# Designing a minibinder for an Entamoeba autophagy-related protein

The target is an autophagy-related protein from Entamoeba, and the sequence used here may cover just one domain of it.

Target sequence: MDPTFPINQPKLPFKQRVSFEERKAFAIQLRQKKPNYVPLVVESDGTSSAINLKKDRFFIPEGSKISDFVKVLVDKYIETDGETPISTVSVKIQTPSKAIQPSNEDTIGSLYAMYQEEDGYLYFIVYRESVFGN

The site runs from a loop-rich stretch near the target's N-terminus (Phe5 to Ser19) to a helix bearing Glu22, Phe26, Gln29, Leu30 and Lys33, with Arg57 contributed by a strand. The binder has 80 residues and meets this site mainly through its first helix.

Starting design: MEILSAEEINRRIQRIEALGDMKEELGYKVIIDVDLRRVDYKNDIYELYLELTAFDEDGNIVYKEGITLYFFSKNLFRRQ

Modelled complex:
């Protein structure tokens, strides 16, 4: 009797892999260790042009600017050996009522204060801007 | 004897991997093991068990969680 190994199963969203209570406990512990750092989750939007991330959790200084964080994502954590030209990469915060487009000069700490979820994580969706006109 | 779908097994594996990564992010050493244990002595049922153990820098266990992946039986003739 061989166990069925799940091959080609999709990577599940963080909230589907880890319970609310566990996410909350981890965020508290991370913040206790480094109070000036912000726990983040970054996930793709699931479209056919979706971005492949090497990891989905980050813990970064609250003073970090969105522009600097997006550059780190592009330079280190997004797969770069694809054959399509790289479009502009952006992040957004999805609330129940609307999508929030942060400005490049926003700090992670200010966004965390406004938009952290009840589990203590700040959630971003990363996506590619459409190539338009060129 | 398979009572779990491939989707459920995948979800359980992804959960243990995420918990292990999160413990490492907190600075713990993590070991993930597969274990086989008997769970029904009358019918000789075994379970394949995935277990995460996290250790502090002194080697003390600070977290342990296990989750079932699969059940099977070695005693098929006694059921007929």
């Amino acid at each position: 009797m061989d166990p069925t190994f799940p091959i080609n199963q999709p990577k599940l969203p963080f909230k589907q892999r880890v319970s609310f209570e566990e996410r909350k406990a981890f965020a508290i512990q991370l913040r206790q260790k480094k109070p000036n750092y912000v726990p983040l989750v970054v996930e793709s939007d699931g479209t056919s042009s979706a971005i492949n991330l090497k990891k989905d959790r980050f813990f970064i200084p609250e003073g970090s600017k969105i522009s600097d964080f997006v550059k780190v994502l592009v330079d280190k954590y997004i797969e770069t050996d694809g054959e399509t030209p790289i479009s502009t990469v952006s992040v957004k915060i999805q609330t129940p009522s609307k999508a929030i487009q942060p400005s490049n000069e926003d700090t992670i700490g200010s966004l965390y204060a406004m938009y952290q979820e009840e589990d203590g994580y700040l959630y971003f969706i990363v996506y590619r801007e459409s190539v338009f006109g060129n | 004897m398979e009572i779990l779908s491939a989707e459920e097994i995948n979800r359980r594996i992804q959960r243990i991997e995420a918990l292990g990564d999160m413990k490492e992010e907190l600075g713990y050493k993590v070991i993930i093991d597969v274990d086989l244990r008997r769970v029904d002595y009358k019918n000789d049922i075994y379970e394949l068990y995935l277990e995460l153990t996290a250790f502090d820098e002194d080697g003390n266990i600070v977290y342990k969680e296990g989750i079932t992946l699969y059940f099977f039986s070695k005693n098929l003739f006694r059921r007929q």

Every structure and outcome below comes from structure prediction, and nothing has been measured. Each candidate carries one or more substitutions in the binder and is compared with the working design, the best one up to that point.

## The middle of the binding helix

With Ala18Thr, the modelled interface improves. Alanine, in the binder's first helix, only grazes the target's Arg17, Val18 and Arg57. Threonine rests against the target's Phe14 and Val18 and hydrogen-bonds to its Arg17, while the binder's Leu19 gains contact with Val18. A side chain with both a methyl and a hydroxyl probably suits this partly nonpolar, partly polar spot. Thr18 enters the working design.

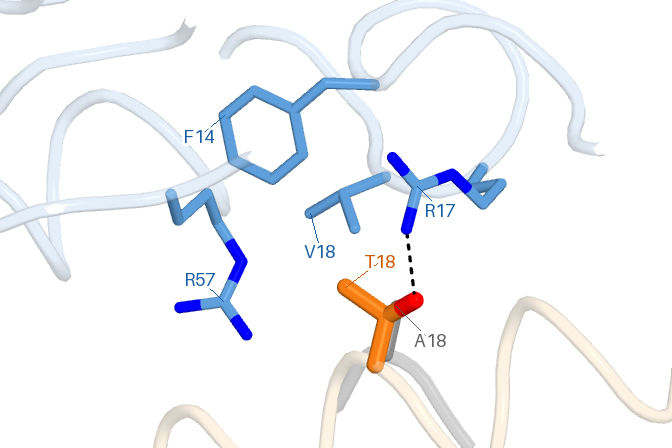
Ala18Thr beside the target's Phe14, Arg17, Val18 and Arg57, with the old side chain gray, the new one orange and target residues blue. The close-ups each come from a single predicted structure, whose polar contacts are dashed; the text counts only contacts that most of the models share.

## The binder's C-terminal loop

Arg79Lys leaves the modelled interface essentially unchanged. Arginine in this loop forms a salt bridge with the target's Asp2, whereas lysine finds no lasting partner. The bridge from the binder's Asp21 to the target's Arg57 also disappears. Neither pair seems to contribute much, and the working design keeps arginine.

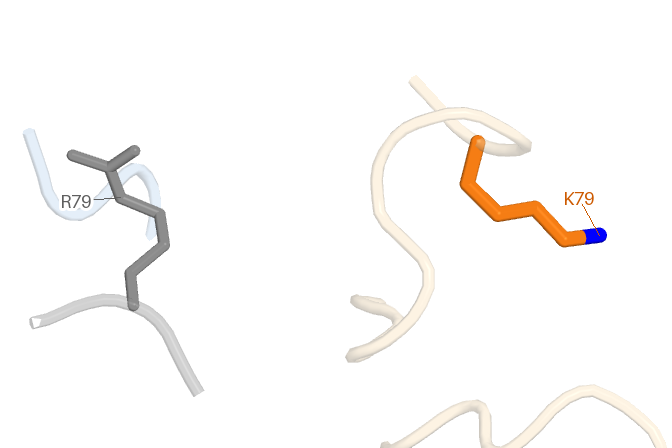
Arg79Lys, with the old binder laid onto the new pose and no target residue near enough to draw.

At the same position, Arg79Leu scores above the working design. Leucine gives up the bridge to the target's Asp2 and merely brushes its Ile7. The pose shifts, bringing the binder's Arg15 against the target's Arg17 and parting the binder's Leu19 from the target's Val18. Leucine's own contact hardly explains the gain, which may come from the altered seating of the helix. Leu79 is carried forward.

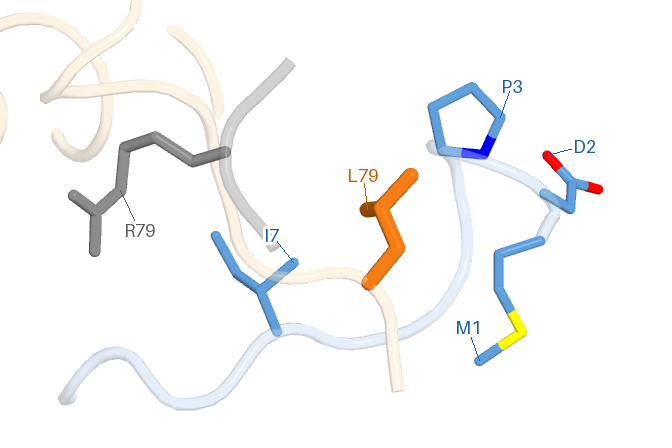
Arg79Leu near the target's Met1, Asp2, Pro3 and Ile7, with the old binder laid onto the new pose.

## Along the helix and its flanks

Glu25Arg, Leu26Pro, Leu79Glu and Gln80Ile together make the modelled interface deteriorate sharply, and no reliable placement emerges. In the working design, Glu25 pairs with the target's Arg57. The binder's Leu26 lies against the target's Phe26, Gln29 and Leu30, and its backbone hydrogen-bonds to the target's Lys33. Arginine could repel Arg57 and proline could distort the helix, while the two loop residues have only faint contacts to lose. No single cause is isolated, and the set is dropped.

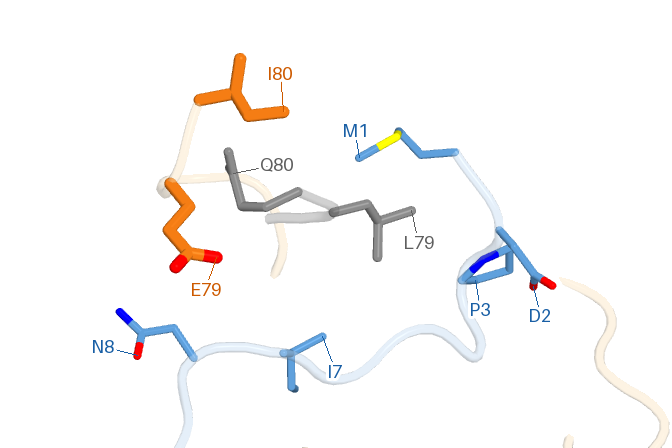
Gln80Ile and Leu79Glu near the target's Met1, Asp2, Pro3, Ile7 and Asn8, with the variant laid onto the earlier pose.

The candidate with Arg11His, Arg15Asp, Asp21Trp and Lys23Ile scores far below the working design. The binder settles in a different pose. His11 loses arginine's contact with the target's Leu12, and Asp15 pairs with the target's Lys33, where Arg15 pairs with its Glu22. Trp21 reaches the target's Phe26, and Ile23 moves from Phe26 to the target's Phe59. Charge reversal at position 15 may encourage the rearrangement, but any of the four could contribute, and none is kept.

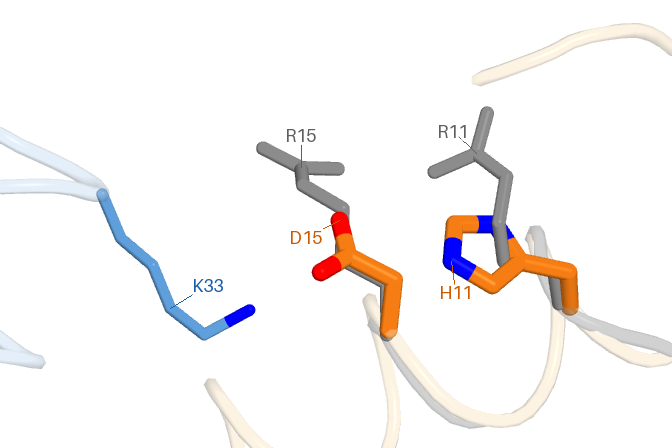
Arg15Asp and Arg11His with the target's Lys33, the old binder laid onto the new pose.

Lys23Tyr scores level with the working design. Both side chains lean on the target's Phe26, lysine presumably through its carbon chain and tyrosine through its ring. The pose shifts and the binder's Arg15 gains a hydrogen bond to the backbone of the target's Arg17, without a net benefit. Lysine stays.

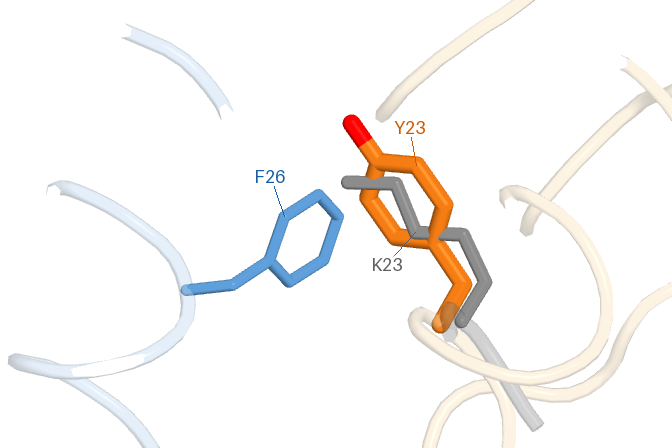
Lys23Tyr beside the target's Phe26.

Val39Ile makes no appreciable difference to the modelled interface. Neither side chain at this strand position holds a contact with the target, so the extra carbon has little to offer. Valine is retained.

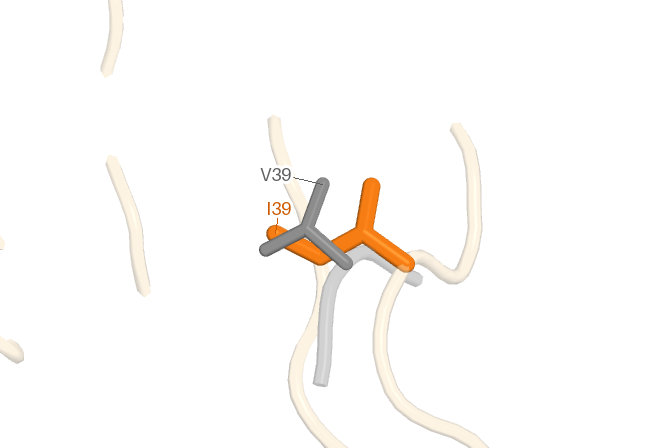
Val39Ile, with no target residue near enough to draw.

With Arg11His, Gln14Glu, Glu25Ala and Leu79Gln, the modelled interface deteriorates severely. The binder's position becomes uncertain, so only the old contacts can guide us. Its Gln14 hydrogen-bonds to the backbone of the target's Pro10 and Leu12, and glutamate lacks glutamine's amide donor. Alanine cannot pair with the target's Arg57, histidine may not reach the target's Leu12, and position 79 has little contact at stake. These losses may add up, and the candidate is set aside.

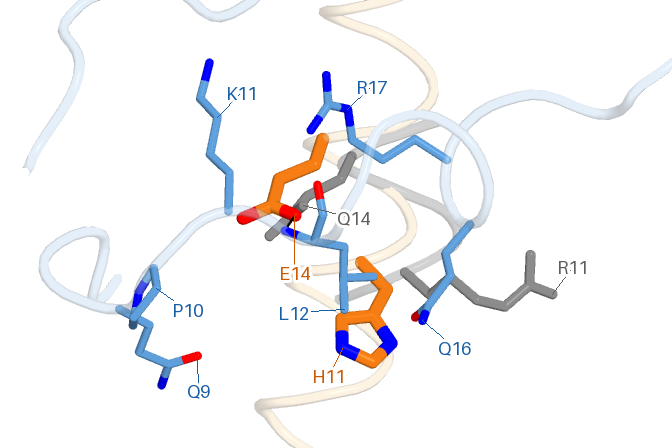
Gln14Glu and Arg11His beside the target's Gln9 to Leu12, Gln16 and Arg17.

Combining Glu25Asp, Leu26Glu, Phe77Tyr and Leu79Ile also scores far below the working design, although many contacts survive. Asp25 still pairs with the target's Arg57. Glu26 keeps leucine's contacts with the target's Phe26, Gln29 and Lys33, but loses its Leu30. In the loop, Tyr77 gains the target's Phe5 and Ile79 skims its Pro6. Placing a carboxylate against a nonpolar patch is a plausible cost, though it is not tested alone. The working design stands.

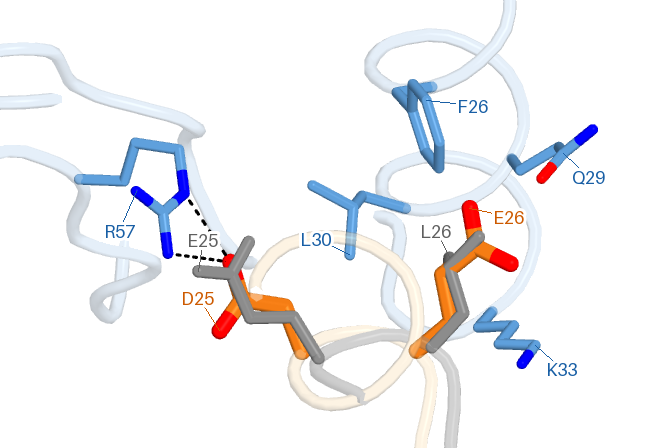
Leu26Glu and Glu25Asp beside the target's Phe26, Gln29, Leu30, Lys33 and Arg57.

A steep deterioration of the modelled interface follows Leu19Glu, Asp21Glu, Leu26Val and Leu79Lys, and the prediction cannot place the binder with confidence. Both helix leucines normally touch the target's Phe26. Putting a charge at one and a shorter, β-branched residue at the other probably weakens the cover over that ring. Asp21 and Leu79 have only marginal contacts to lose. All four substitutions are discarded.

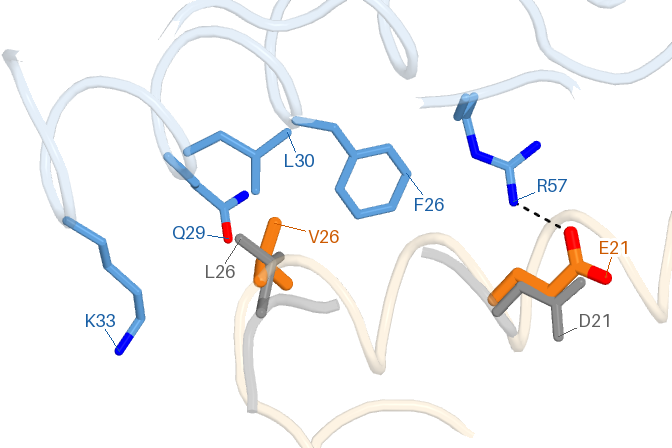
Leu26Val and Asp21Glu beside the target's Phe26, Gln29, Leu30, Lys33 and Arg57.

## Contacts around the target's N-terminal stretch

Asn10Ser leaves the modelled interface much as it is. Serine, early in the binder's helix, touches the target's Gln9 just as asparagine does, which suggests that either small polar residue will serve. Asn10 remains.

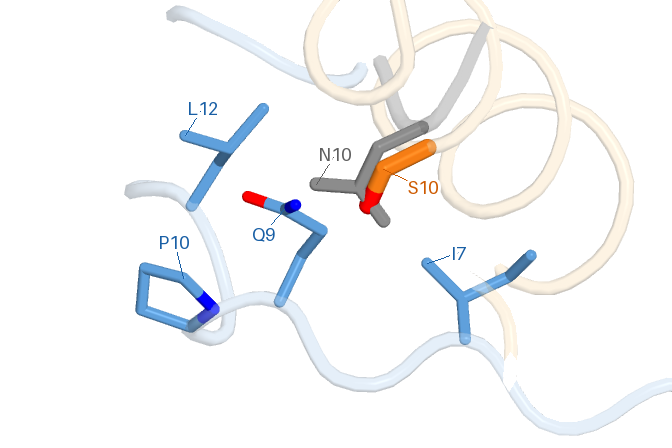
Asn10Ser near the target's Ile7, Gln9, Pro10 and Leu12.

Leu79Asp scores on a par with the working design. Aspartate trades a glancing contact with the target's Ile7 for equally light ones with its Met1 and Pro3. Since an acid does as well as leucine, the earlier gain is unlikely to reflect hydrophobic packing. Leucine stays.

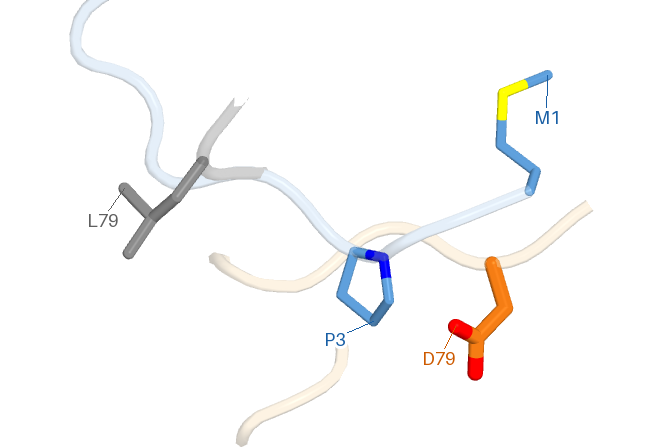
Leu79Asp near the target's Met1 and Pro3, with the old binder laid onto the new pose.

Gln14Glu, Glu25Asp, Leu26Ile and Arg78Lys put the candidate far below the working design, with no dependable binding arrangement. Each substitution looks conservative. Yet together they remove the donor facing the backbone of the target's Pro10 and Leu12, shorten the acid facing its Arg57, and reshape the side chain on its Phe26 and Leu30. The binder's Arg78 has only a faint contact with the target's Asn8. The individual effects cannot be separated, and nothing is carried forward.

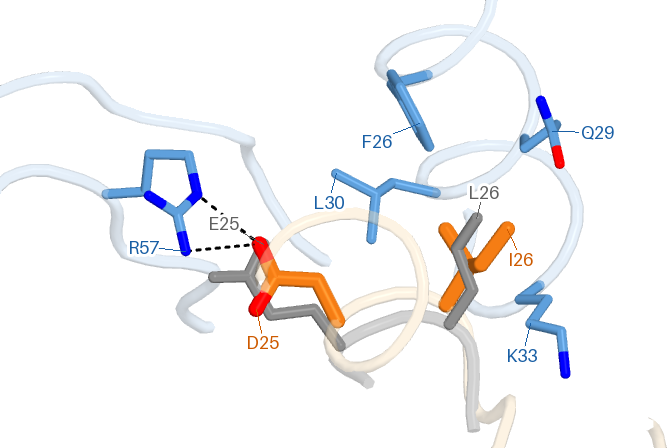
Leu26Ile and Glu25Asp beside the target's Phe26, Gln29, Leu30, Lys33 and Arg57.

With Gln14Trp alone, the modelled interface deteriorates greatly. Tryptophan lies against the target's Lys11, Leu12 and Arg17, but glutamine's hydrogen bonds to the backbone of Pro10 and Leu12 are gone. The binder's Asn10 also loses the target's Gln9. Bulk apparently cannot replace an amide matched to exposed backbone, a reading consistent with both Gln14Glu candidates. Gln14 is retained.

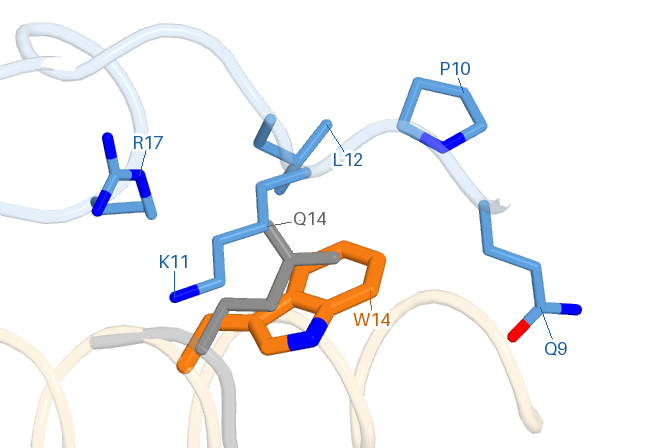
Gln14Trp beside the target's Gln9, Pro10, Lys11, Leu12 and Arg17.

The set Gln14Leu, Asp21Tyr, Glu25Trp and Val34Gln scores far below the working design and yields no trustworthy pose. Leucine cannot make glutamine's hydrogen bonds to the target's backbone, and two aromatics replace the acids near the target's Arg57. The binder's Val34, in a strand, has no regular target contact to lose. Lost polar pairing is a likely explanation, and the set is dropped.

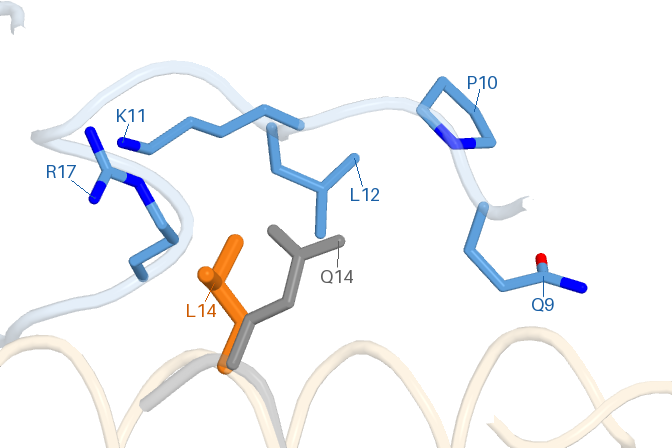
Gln14Leu near the target's Gln9 to Leu12 and Arg17, with the variant laid onto the earlier pose.

## The nonpolar center and the periphery

Under Gln14Ser, Arg15Leu, Leu19Met and Met22Asp, the modelled interface deteriorates drastically and the binder's placement is unresolved. The binder's Met22 normally sits among the target's Phe14, Phe26 and Arg57, with Leu19 also on Phe26. Aspartate would bring a charge next to those rings. Serine may be too short for the bonds Gln14 makes, and Leu15 cannot pair with the target's Glu22. With several plausible causes, none can be singled out. The working design is unchanged.

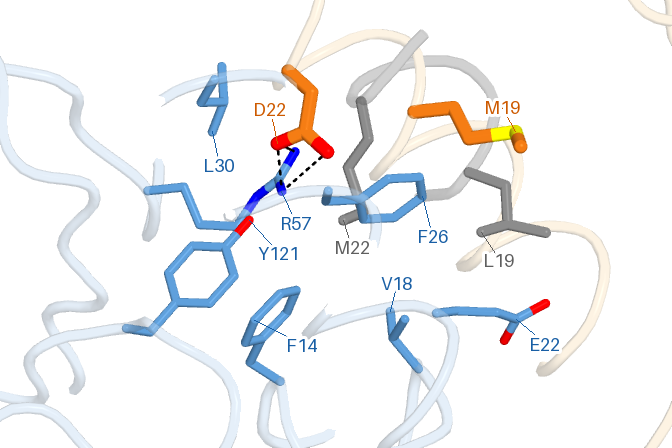
Met22Asp and Leu19Met among the target's Phe14, Val18, Glu22, Phe26, Leu30, Arg57 and Tyr121.

Leu79Phe scores about even with the working design. The ring rests on the target's Pro3, where leucine only brushes its Ile7, and the binder's Ile13 gains contact with the target's Pro6. Added contact at this edge seems to count for little, so Leu79 stays.

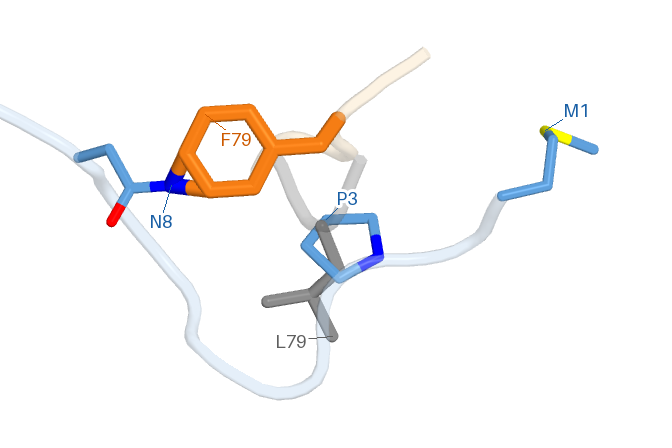
Leu79Phe near the target's Met1, Pro3 and Asn8, with the old binder laid onto the new pose.

With Lys23Tyr, Phe55Tyr, Phe77Lys and Gln80Asn, the modelled interface improves. Tyr23 takes over lysine's contact with the target's Phe26. Positions 55, in a strand, and 77, in the loop, make no persistent target contact before or after, and Asn80 loses glutamine's light touch on the target's Phe5. The pose shifts: the binder's Arg11 and Arg15 hydrogen-bond to the backbone of the target's Gln16 and Arg17, respectively, and its Ile13 meets the target's Pro6. Lys23Tyr is neutral alone, so the gain belongs to the set, perhaps through better seating of the helix. All four are kept.

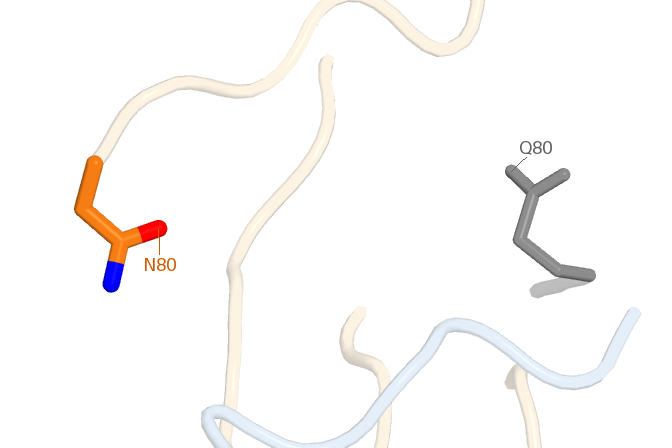
Gln80Asn, with the old binder laid onto the new pose and no target residue near enough to draw.

## What the target asks of a binder

This last candidate is the best overall, carrying Ala18Thr, Lys23Tyr, Phe55Tyr, Phe77Lys, Arg79Leu and Gln80Asn. It scores far above the starting design, and its interface is predicted with confidence.

Final design: MEILSAEEINRRIQRIETLGDMYEELGYKVIIDVDLRRVDYKNDIYELYLELTAYDEDGNIVYKEGITLYFFSKNLKRLN

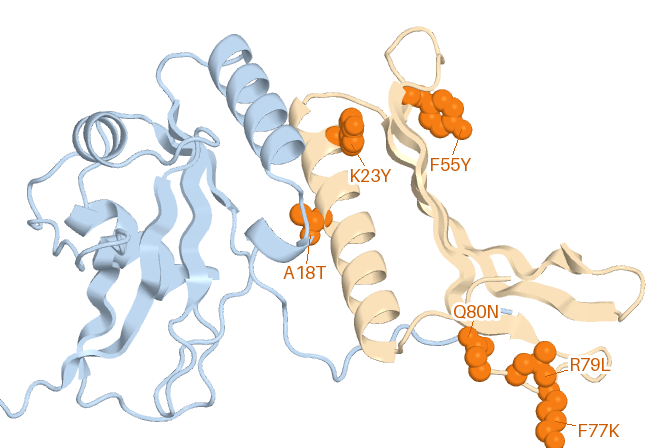
The final complex, with the target pale blue, the binder pale orange and side chains that differ from the start as orange spheres.

The predictions favor a helix that combines polar bonds to the target's N-terminal stretch with nonpolar cover for its aromatic rings. Single substitutions give the clearest evidence for two binder positions. Position 14 favors glutamine, which bonds to the backbone of the target's Pro10 and Leu12. Position 18 favors threonine over alanine, for contact with the target's Phe14 and Val18 and a hydrogen bond to its Arg17.

The binder's Leu19, Met22 and Leu26 supply the nonpolar center around the target's Phe26, where position 23 accepts lysine or tyrosine. The binder's Arg15 and Glu25 complement the target's Glu22 and Arg57, and its Arg11 reaches the backbone of the target's Gln16. Support for keeping the nonpolar trio and these charged residues comes from contacts and combined substitutions, so their individual importance is less certain.

Binder positions 10 and 39 tolerate the small changes tried, and position 79 does comparably with leucine, aspartate or phenylalanine. The predictions argue against replacing Gln14 and, more tentatively, against acids in the nonpolar center, proline in the helix and reversed charges at positions 15 and 25.